User: A lone glutamate sits amid the mostly hydrophobic residues of a site on SdhE, an FAD assembly factor from Gammaproteobacteria. How does this nanobody meet it?

Target: MYSEAELNKFRWRSRRGMLELDLLLLPFFEEEFTNLPEKMQHTFVRLLEQDDPDLMMWFSRKAEAEDPELAGLVQMILDRVQP

Starting nanobody: DVQLVESGGGLVQAGGSLRVSCAASGRTDSIRFIGWFRQAPGKEREFVAAISLLLDIPYYADSVKGRFTISRDSAKNTVYLQMNSLKPEDTAVYYCAAMKDYYRGGLAPPDSWDYWGQGTQVTVSS

Predicted starting complex, target first:
């Protein structure tokens, strides 16, 4: 579905410069993205467009994203790294 | 500035358990991660575990995953490492470390960590 150029863009966008977010987003992209259903791939691309403060609030569980697709993906990423 | 004090080290038989603690004090508001390294005689200091203070997400080296648990007291700047199913190869000086918001190279390189404790000896006898 996505081109090589688009995949490189998403990889770049997954690295936010905050180690907390990098440890969540980049491994998920590298290990899971291409195996996701197409709809969930689009949701991940939308997640990358969100601001770092919003991502931090969601990943810390201090707030939930209003969009249920984003909230579900956030939970999936958290489930992948939590014991 | 920031002070890290380890406690809880000691001697334990193989298969046993031990909990070490790290208390952080001073200017701790800039600390983003607290973690543990260990150094066995004749070896380099190696990453064991860390926890993100903003997200409360733990990270483990493969060699300890499933046996060690890092956690923190939400009311204090204290981080714990519960070590279960201990093996003689876990024998080392365990160092607490803290990382500020300055990103350098991930969790594993010791050079990524800004503050270090004095270390506490953990000895696992067969």
């Amino acid at each position: 579905m996505y081109s090589e150029a688009e995949l490189n863009k998403f990889r770049w966008r997954s690295r936010r410069g905050m180690l907390e977010l990098d440890l969540l987003l980049l491994p998920f992209f590298e290990e899971e993205f291409t195996n996701l259903p197409e709809k969930m791939q689009h949701t991940f691309v939308r997640l990358l467009e969100q601001d770092d403060p919003d991502l931090m609030m969601w990943f810390s569980r201090k707030a939930e994203a209003e969009d249920p697709e984003l909230a579900g993906l956030v939970q999936m990423i958290l489930d992948r790294v939590q014991p | 500035d920031v002070q890290l004090v380890e406690s809880g080290g000691g001697l334990v038989q193989a298969g046993g358990s031990l909990r070490v603690s790290c208390a952080a004090s001073g200017r701790t508001d800039s600390i983003r991660f607290i973690g543990w390294f260990r150094q066995a005689p004749g070896k380099e200091r190696e990453f064991v575990a860390a926890i993100s203070l903003l997200l409360d997400i733990p990270y483990y080296a493969d060699s300890v995953k499933g046996r060690f648990t890092i956690s923190r007291d939400s009311a204090k700047n204290t981080v714990y490492l519960q070590m279960n199913s201990l093996k003689p190869e876990d024998t080392a000086v365990y160092y607490c470390a803290a990382m500020k918001d300055y990103y350098r190279g991930g969790l594993a390189p010791p050079d990524s960590w800004d503050y270090w404790g004095q270390g506490t000896q953990v000895t696992v006898s067969s």

Expert: All structures and outcomes here are computed from predicted models of the interface, and none is measured. Numbering is sequential along each chain, without an antibody scheme. The binder's Arg32 forms a salt bridge with that glutamate, Glu20, while hydrophobic side chains from all three CDR loops rest on the surrounding helices. Each round is compared with the template, the best design so far.

User: What does L55W+G106I do to the binder?

Expert: Leu55 in CDR2 nestles among the target's Glu20, Met56, Phe59 and Ser60, and Gly106 in CDR3 grazes target Leu19. The pair is expected to reduce affinity greatly. No reliable binding arrangement emerges. Tryptophan may be too bulky for the leucine's niche, though either substitution could be responsible.

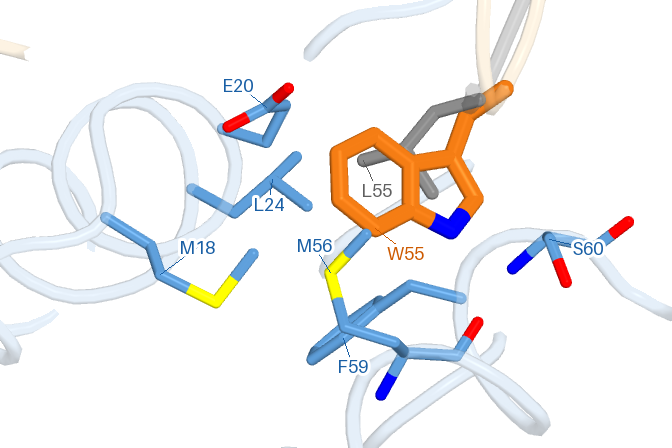
L55W is laid onto the earlier pose near target Glu20, Met56, Phe59 and Ser60, with the old side chain gray, the new one orange and target residues blue. Here and below, any dashes link polar atoms that lie close in one sampled model; the text counts only contacts that most of the models share.

User: How about S52R?

Expert: Ser52 in CDR2 just reaches target Glu20. With arginine, the modelled interaction gets much weaker. The binder cannot be placed with confidence, which suggests that a long side chain lacks room here, even with an opposite charge nearby.

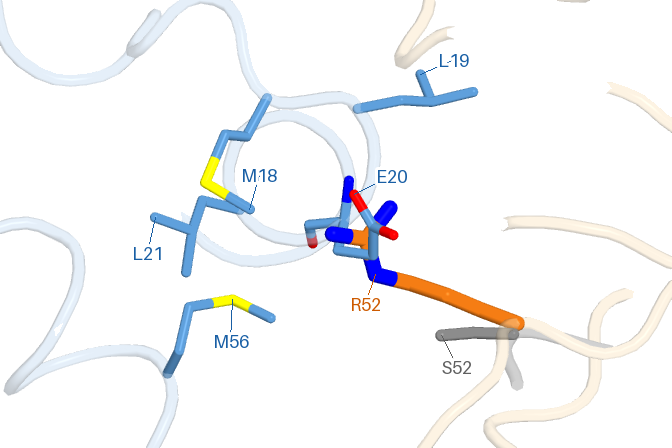
S52R is overlaid on the earlier pose beside target Leu19, Glu20 and Met56.

User: And I57P?

Expert: Ile57 in CDR2 lies against the target's Leu24 and Val81. Proline is predicted to be strongly deleterious. There is no dependable model of the complex, but proline plausibly removes hydrophobic contact and distorts the backbone, since its ring restricts rotation and leaves no amide hydrogen.

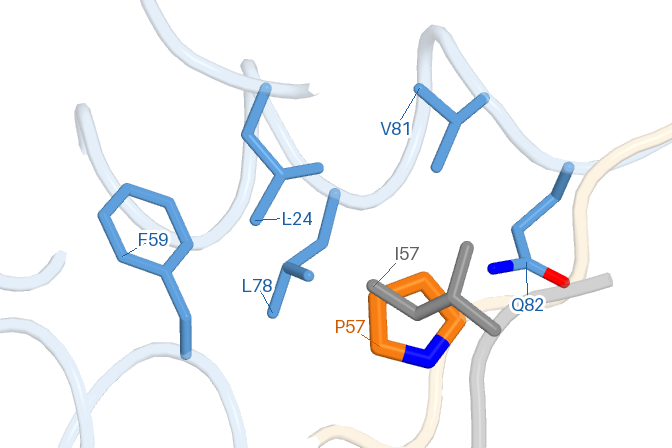
I57P is shown with target Leu24, Leu78 and Val81.

User: What happens with M99F+L107I?

Expert: In CDR3, Met99 touches target Leu19 and Leu107 touches target Leu23. Changing both is expected to hurt badly. The binding geometry becomes uncertain. Both replacements are hydrophobic, so shape may be the problem, whether from the rigid ring or from isoleucine's branch near the backbone.

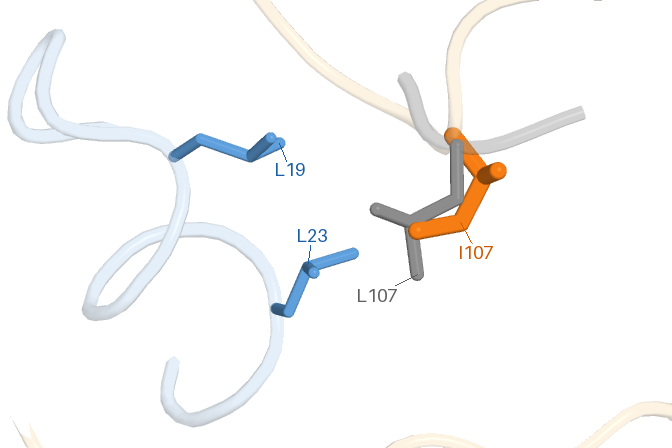
L107I appears beside target Leu19 and Leu23.

User: What about Y102S?

Expert: Tyr102 in CDR3 has no consistent contact with the target. Serine is expected to enhance affinity, and Y102S enters the template. Ser102 settles against target Leu19, perhaps because a smaller side chain lets the loop come closer.

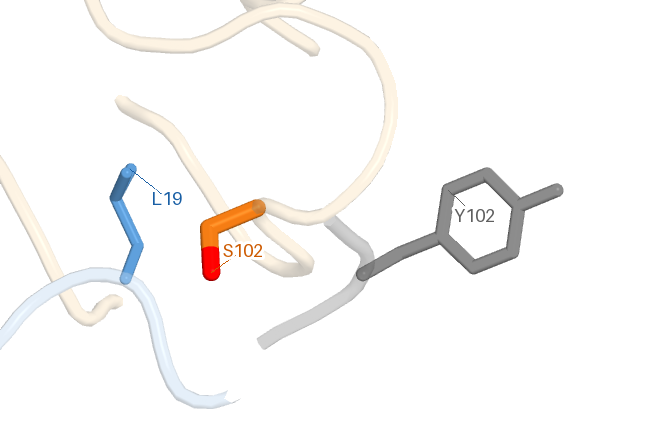
Y102S is shown near target Leu19, with the old binder laid onto the new pose.

User: How does G105A fare?

Expert: Gly105 in CDR3 has no regular partner on the target. Alanine is predicted to be neutral, so the template keeps glycine. The new methyl brushes target Arg15, and binder Ser102 gains a backbone-to-backbone hydrogen bond with target Leu19 and a hydrogen bond to Glu20. The contacts do not explain why no benefit follows.

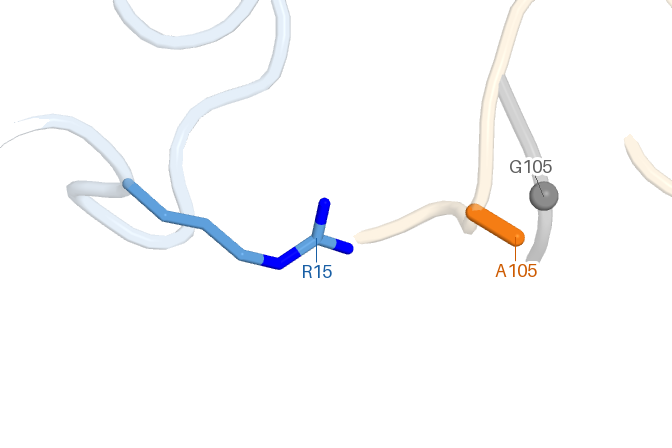
G105A is drawn with target Arg15.

User: What follows from R32E?

Expert: Arg32 in CDR1 makes the salt bridge to target Glu20. Reversing its charge is expected to reduce affinity sharply. The binder's Glu32 now sits near that glutamate, probably turning attraction into repulsion.

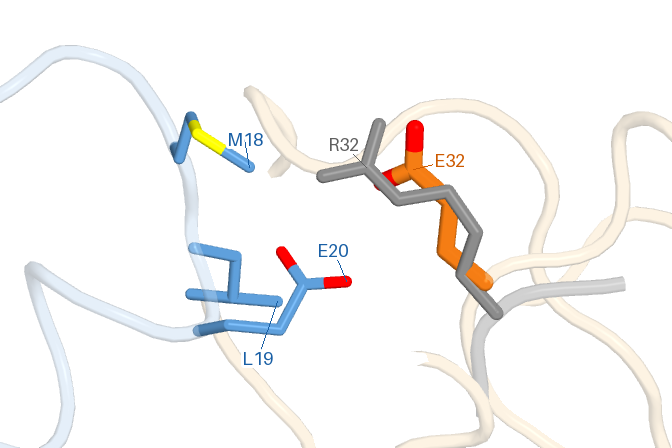
R32E is shown by target Met18, Leu19 and Glu20.

User: And R32L+M99S?

Expert: These replace the binder's arginine at target Glu20 and its methionine at target Leu19. The modelled interaction gets far weaker. Binder Leu32 only skims the glutamate and Ser99 has no lasting contact, although Ser102 gains a backbone hydrogen bond with target Leu19. Lost charge pairing and lost packing may both contribute.

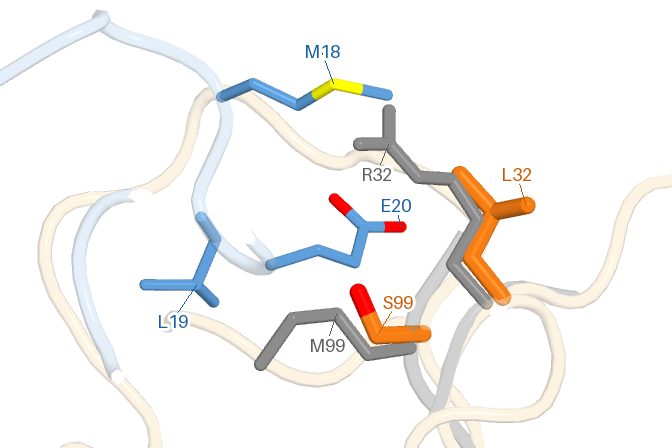
R32L+M99S appears with target Met18, Leu19 and Glu20.

User: What does Y103Q change?

Expert: In the current template, Tyr103 of CDR3 rests on target Gly17 and hydrogen-bonds to its backbone. Glutamine is expected to leave affinity about the same and is not kept. It makes only light contact with target Leu19, suggesting that the tyrosine's contacts are dispensable.

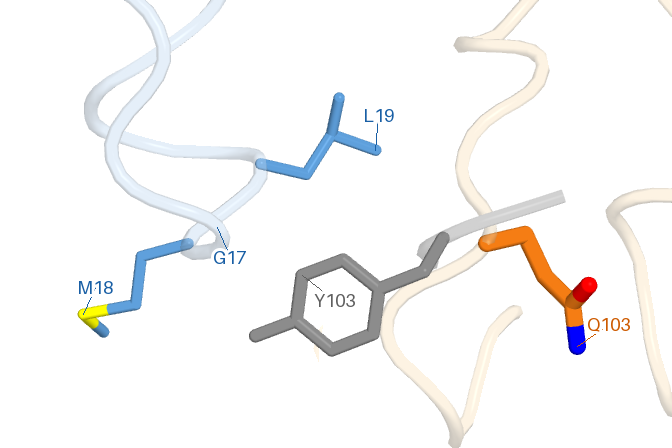
Y103Q is shown beside target Gly17, Met18 and Leu19.

User: What about F33R+P58W?

Expert: Phe33 in CDR1 covers the target's Leu19, Glu20 and Leu23, while Pro58 in CDR2 grazes its Val81 and Pro83. This round is predicted to be highly deleterious. Binder Arg33 keeps the Leu19 contact and pairs with Glu20, and binder Trp58 meets target Gln82. Elsewhere the binder gains contacts from Ser52 to target Glu20 and Leu55 to target Met18, but loses the Arg32 salt bridge and those from Leu54 to target Met56 and Leu55 to target Phe59. The new arginine may displace the old one and unsettle the packing, though its effect is not isolated.

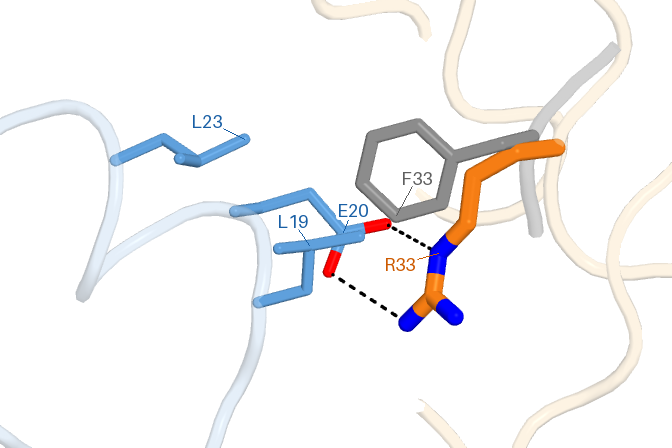
F33R is drawn with target Leu19, Glu20 and Leu23.

User: How does P58Y do?

Expert: Binder Pro58 lies just within reach of target Val81 and Pro83. With tyrosine the modelled interaction gets stronger, and P58Y joins Y102S in the template. The ring leans on target Gln82, probably covering surface that proline cannot. Tryptophan reaches the same residue, which casts suspicion on F33R in the previous round.

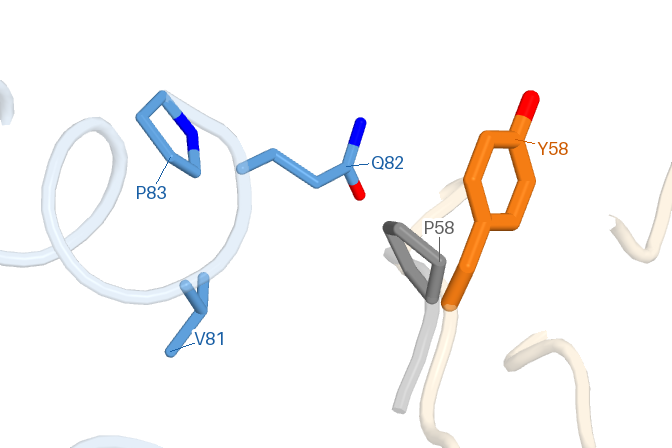
P58Y appears next to target Val81, Gln82 and Pro83.

User: And R32L by itself?

Expert: Binder Arg32 still pairs with target Glu20. Leucine is expected to hurt severely. It hardly reaches the glutamate, and binder Ile57 loses its contact with target Val81. The loss is large even without M99S or a repelling charge, so the salt bridge itself seems important.

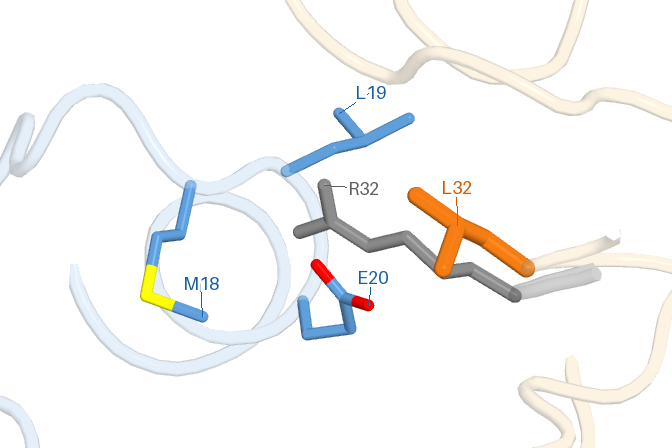
R32L is shown near target Met18, Leu19 and Glu20.

User: What comes of L55R+Y58I?

Expert: Binder Leu55 occupies the niche lined by target Glu20, Met56, Phe59 and Ser60, and binder Tyr58 lies on target Gln82. Predicted affinity is greatly reduced. No trustworthy pose results. Burying a long, charged side chain could be costly, as could losing the ring.

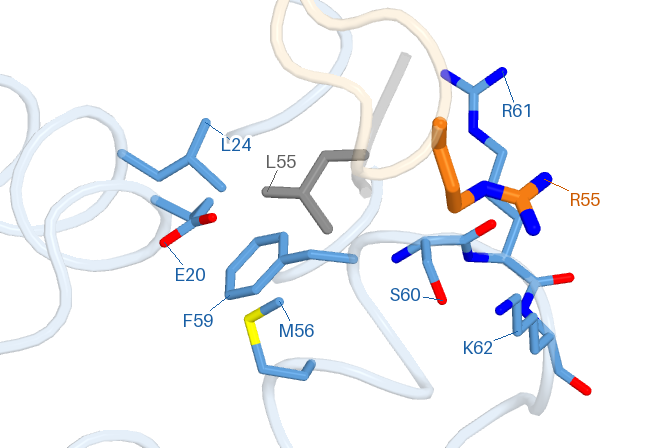
L55R is laid onto the earlier pose among target Glu20, Met56, Phe59 and Ser60.

User: What about L54I+Y58T?

Expert: In CDR2, Leu54 contacts target Met56 and Tyr58 contacts target Gln82. Together the substitutions are predicted to be deleterious. Binder Ile54 still meets the methionine, whereas Thr58 has no stable contact. That points toward the missing ring, without clearing the isoleucine.

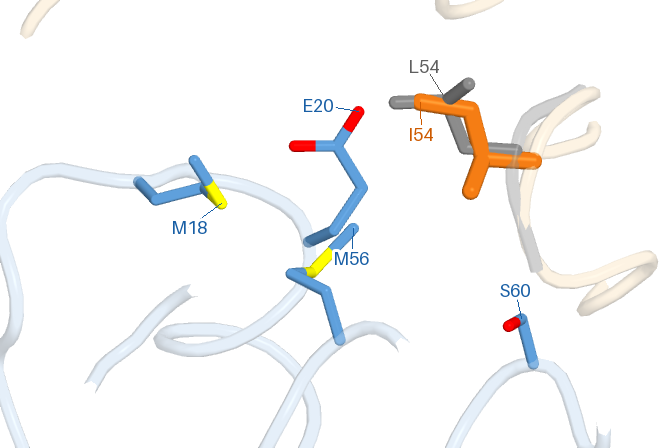
L54I is drawn with target Met56 and Ser60.

User: How does S52A+G106R turn out?

Expert: The binder's Ser52 and Gly106 lightly touch target Glu20 and Leu19, respectively. The pair is expected to help, and both enter the template. Ala52 has no persistent contact and Arg106 only brushes the leucine. Elsewhere, binder Ser102 gains hydrogen bonds with target Glu20 and the Leu19 backbone, binder Tyr103 gains packing against target Gly17, and binder Ile57 leaves target Leu24. CDR3 may be better seated, but similar bonds bring no benefit with G105A, and neither substitution can take the credit alone.

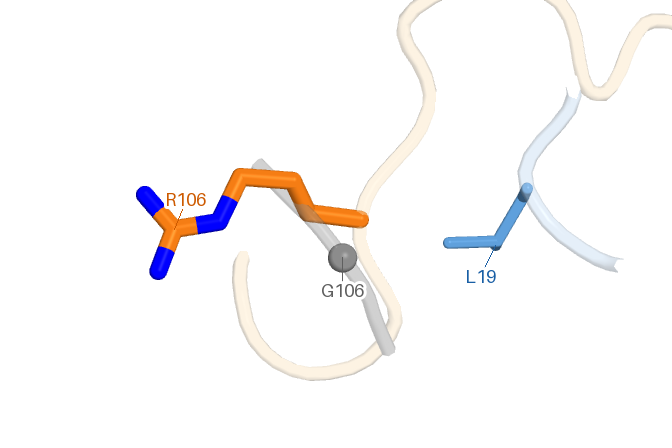
G106R is shown beside target Leu19.

User: What does I57Y do?

Expert: Binder Ile57 now rests on target Val81. With tyrosine, the modelled interaction gets weaker. The new side chain reaches the target's Leu24, Leu78 and Gln82 and hydrogen-bonds to its Phe59 backbone, but binder Leu55 loses contact with that phenylalanine. The larger residue may gain its contacts at a neighbour's expense.

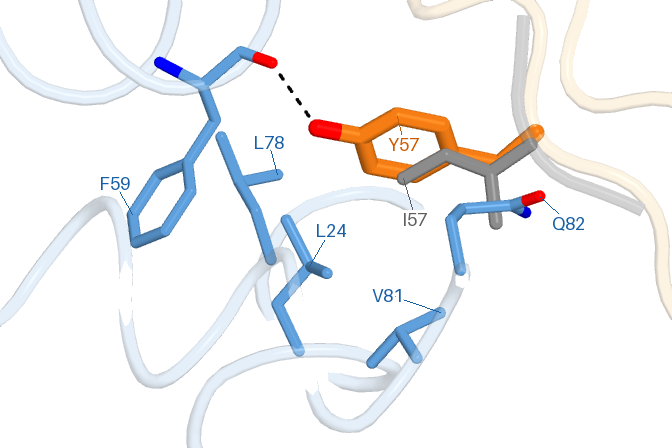
I57Y appears among target Leu24, Phe59, Leu78, Val81 and Gln82.

User: And Y103R?

Expert: Binder Tyr103 lies against target Gly17. Arginine is predicted to be neutral, leaving the template unchanged. It only grazes the glycine, and binder Arg104 loses its backbone hydrogen bond there, while Ile57 regains target Leu24. These shifts may offset each other, or the position may simply be tolerant, as glutamine also suggests.

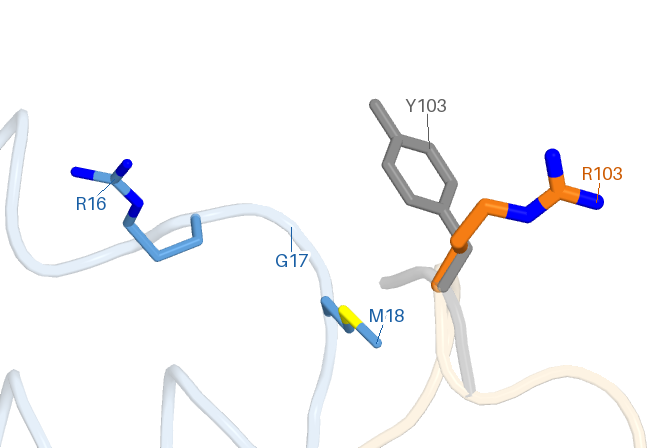
Y103R is shown with target Arg16, Gly17 and Met18.

User: What about I34M?

Expert: Ile34 in CDR1 makes no sustained contact with the target. Methionine is expected neither to help nor to hurt, and is not carried forward. It also stays out of the interface, which probably explains the result, although binder Ile57 picks up target Gln82.

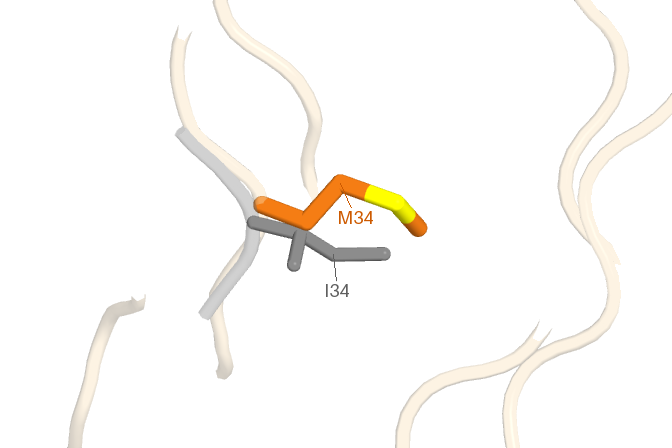
I34M is shown with no target residue close enough to draw.

User: How does L54F+I57F fare?

Expert: Binder Leu54 touches target Met56, and binder Ile57 touches target Val81. The pair is expected to reduce affinity. Phe54 spreads over the target's Met56, Ser60 and Lys62, and Phe57 over its Leu24, Leu78, Val81 and Gln82. These broader contacts do not explain the loss. A ring at binder position 57 may fit poorly, as with I57Y, but L54F could also contribute.

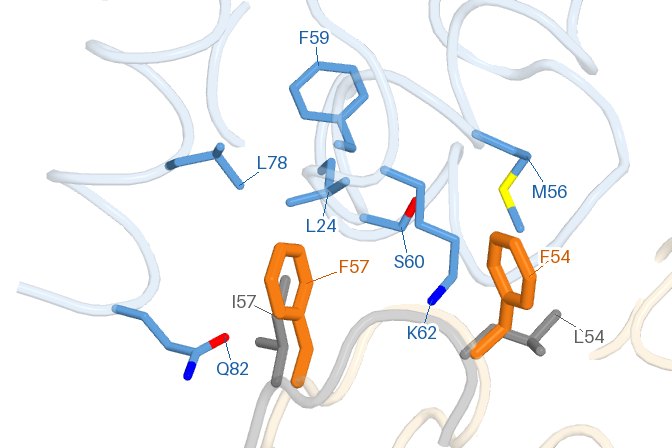
L54F+I57F is drawn with target Leu24, Met56, Ser60, Lys62, Leu78 and Gln82.

User: Which design is best overall?

Expert: It carries S52A+P58Y+Y102S+G106R. Its interface is confidently modelled, and its predicted interaction is far stronger than the starting nanobody's.

Final sequence: DVQLVESGGGLVQAGGSLRVSCAASGRTDSIRFIGWFRQAPGKEREFVAAIALLLDIYYYADSVKGRFTISRDSAKNTVYLQMNSLKPEDTAVYYCAAMKDSYRGRLAPPDSWDYWGQGTQVTVSS

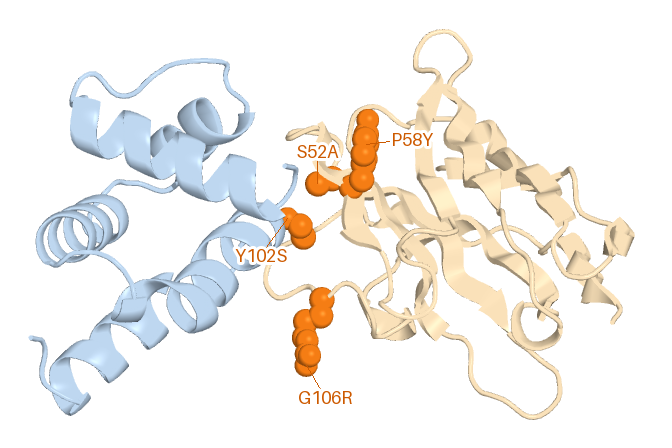
The whole final complex has the target in pale blue and the binder in pale orange, with side chains that differ from the start as orange spheres.

User: What does this target want from a binder?

Expert: The predictions favor a positive partner for target Glu20, supplied by Arg32, surrounded by closely fitting hydrophobic side chains. The binder's Phe33, Tyr59, Met99 and Leu107 cover the target's Leu19 and Leu23 between them. Its aliphatic Leu54 and Leu55 sit around target Met56, with Leu55 extending to target Phe59 and Ser60, and its Ile57 meets target Val81.

They also favor an aromatic ring at binder position 58, against target Gln82, and a small polar serine at 102, bonded to target Glu20 and the Leu19 backbone. Binder Ala52 and Arg106 are favored as a pair, while positions 34, 103 and 105 tolerate the substitutions tried.

The predictions argue against removing or reversing the charge at binder position 32, placing arginine at 52, or putting proline or tyrosine at 57. Substitutions at 33, 54, 55, 99 and 107 also call for caution, though they are seen only in pairs. At this site, extra contacts seem worthwhile mainly when the salt bridge and the packing around it stay in place.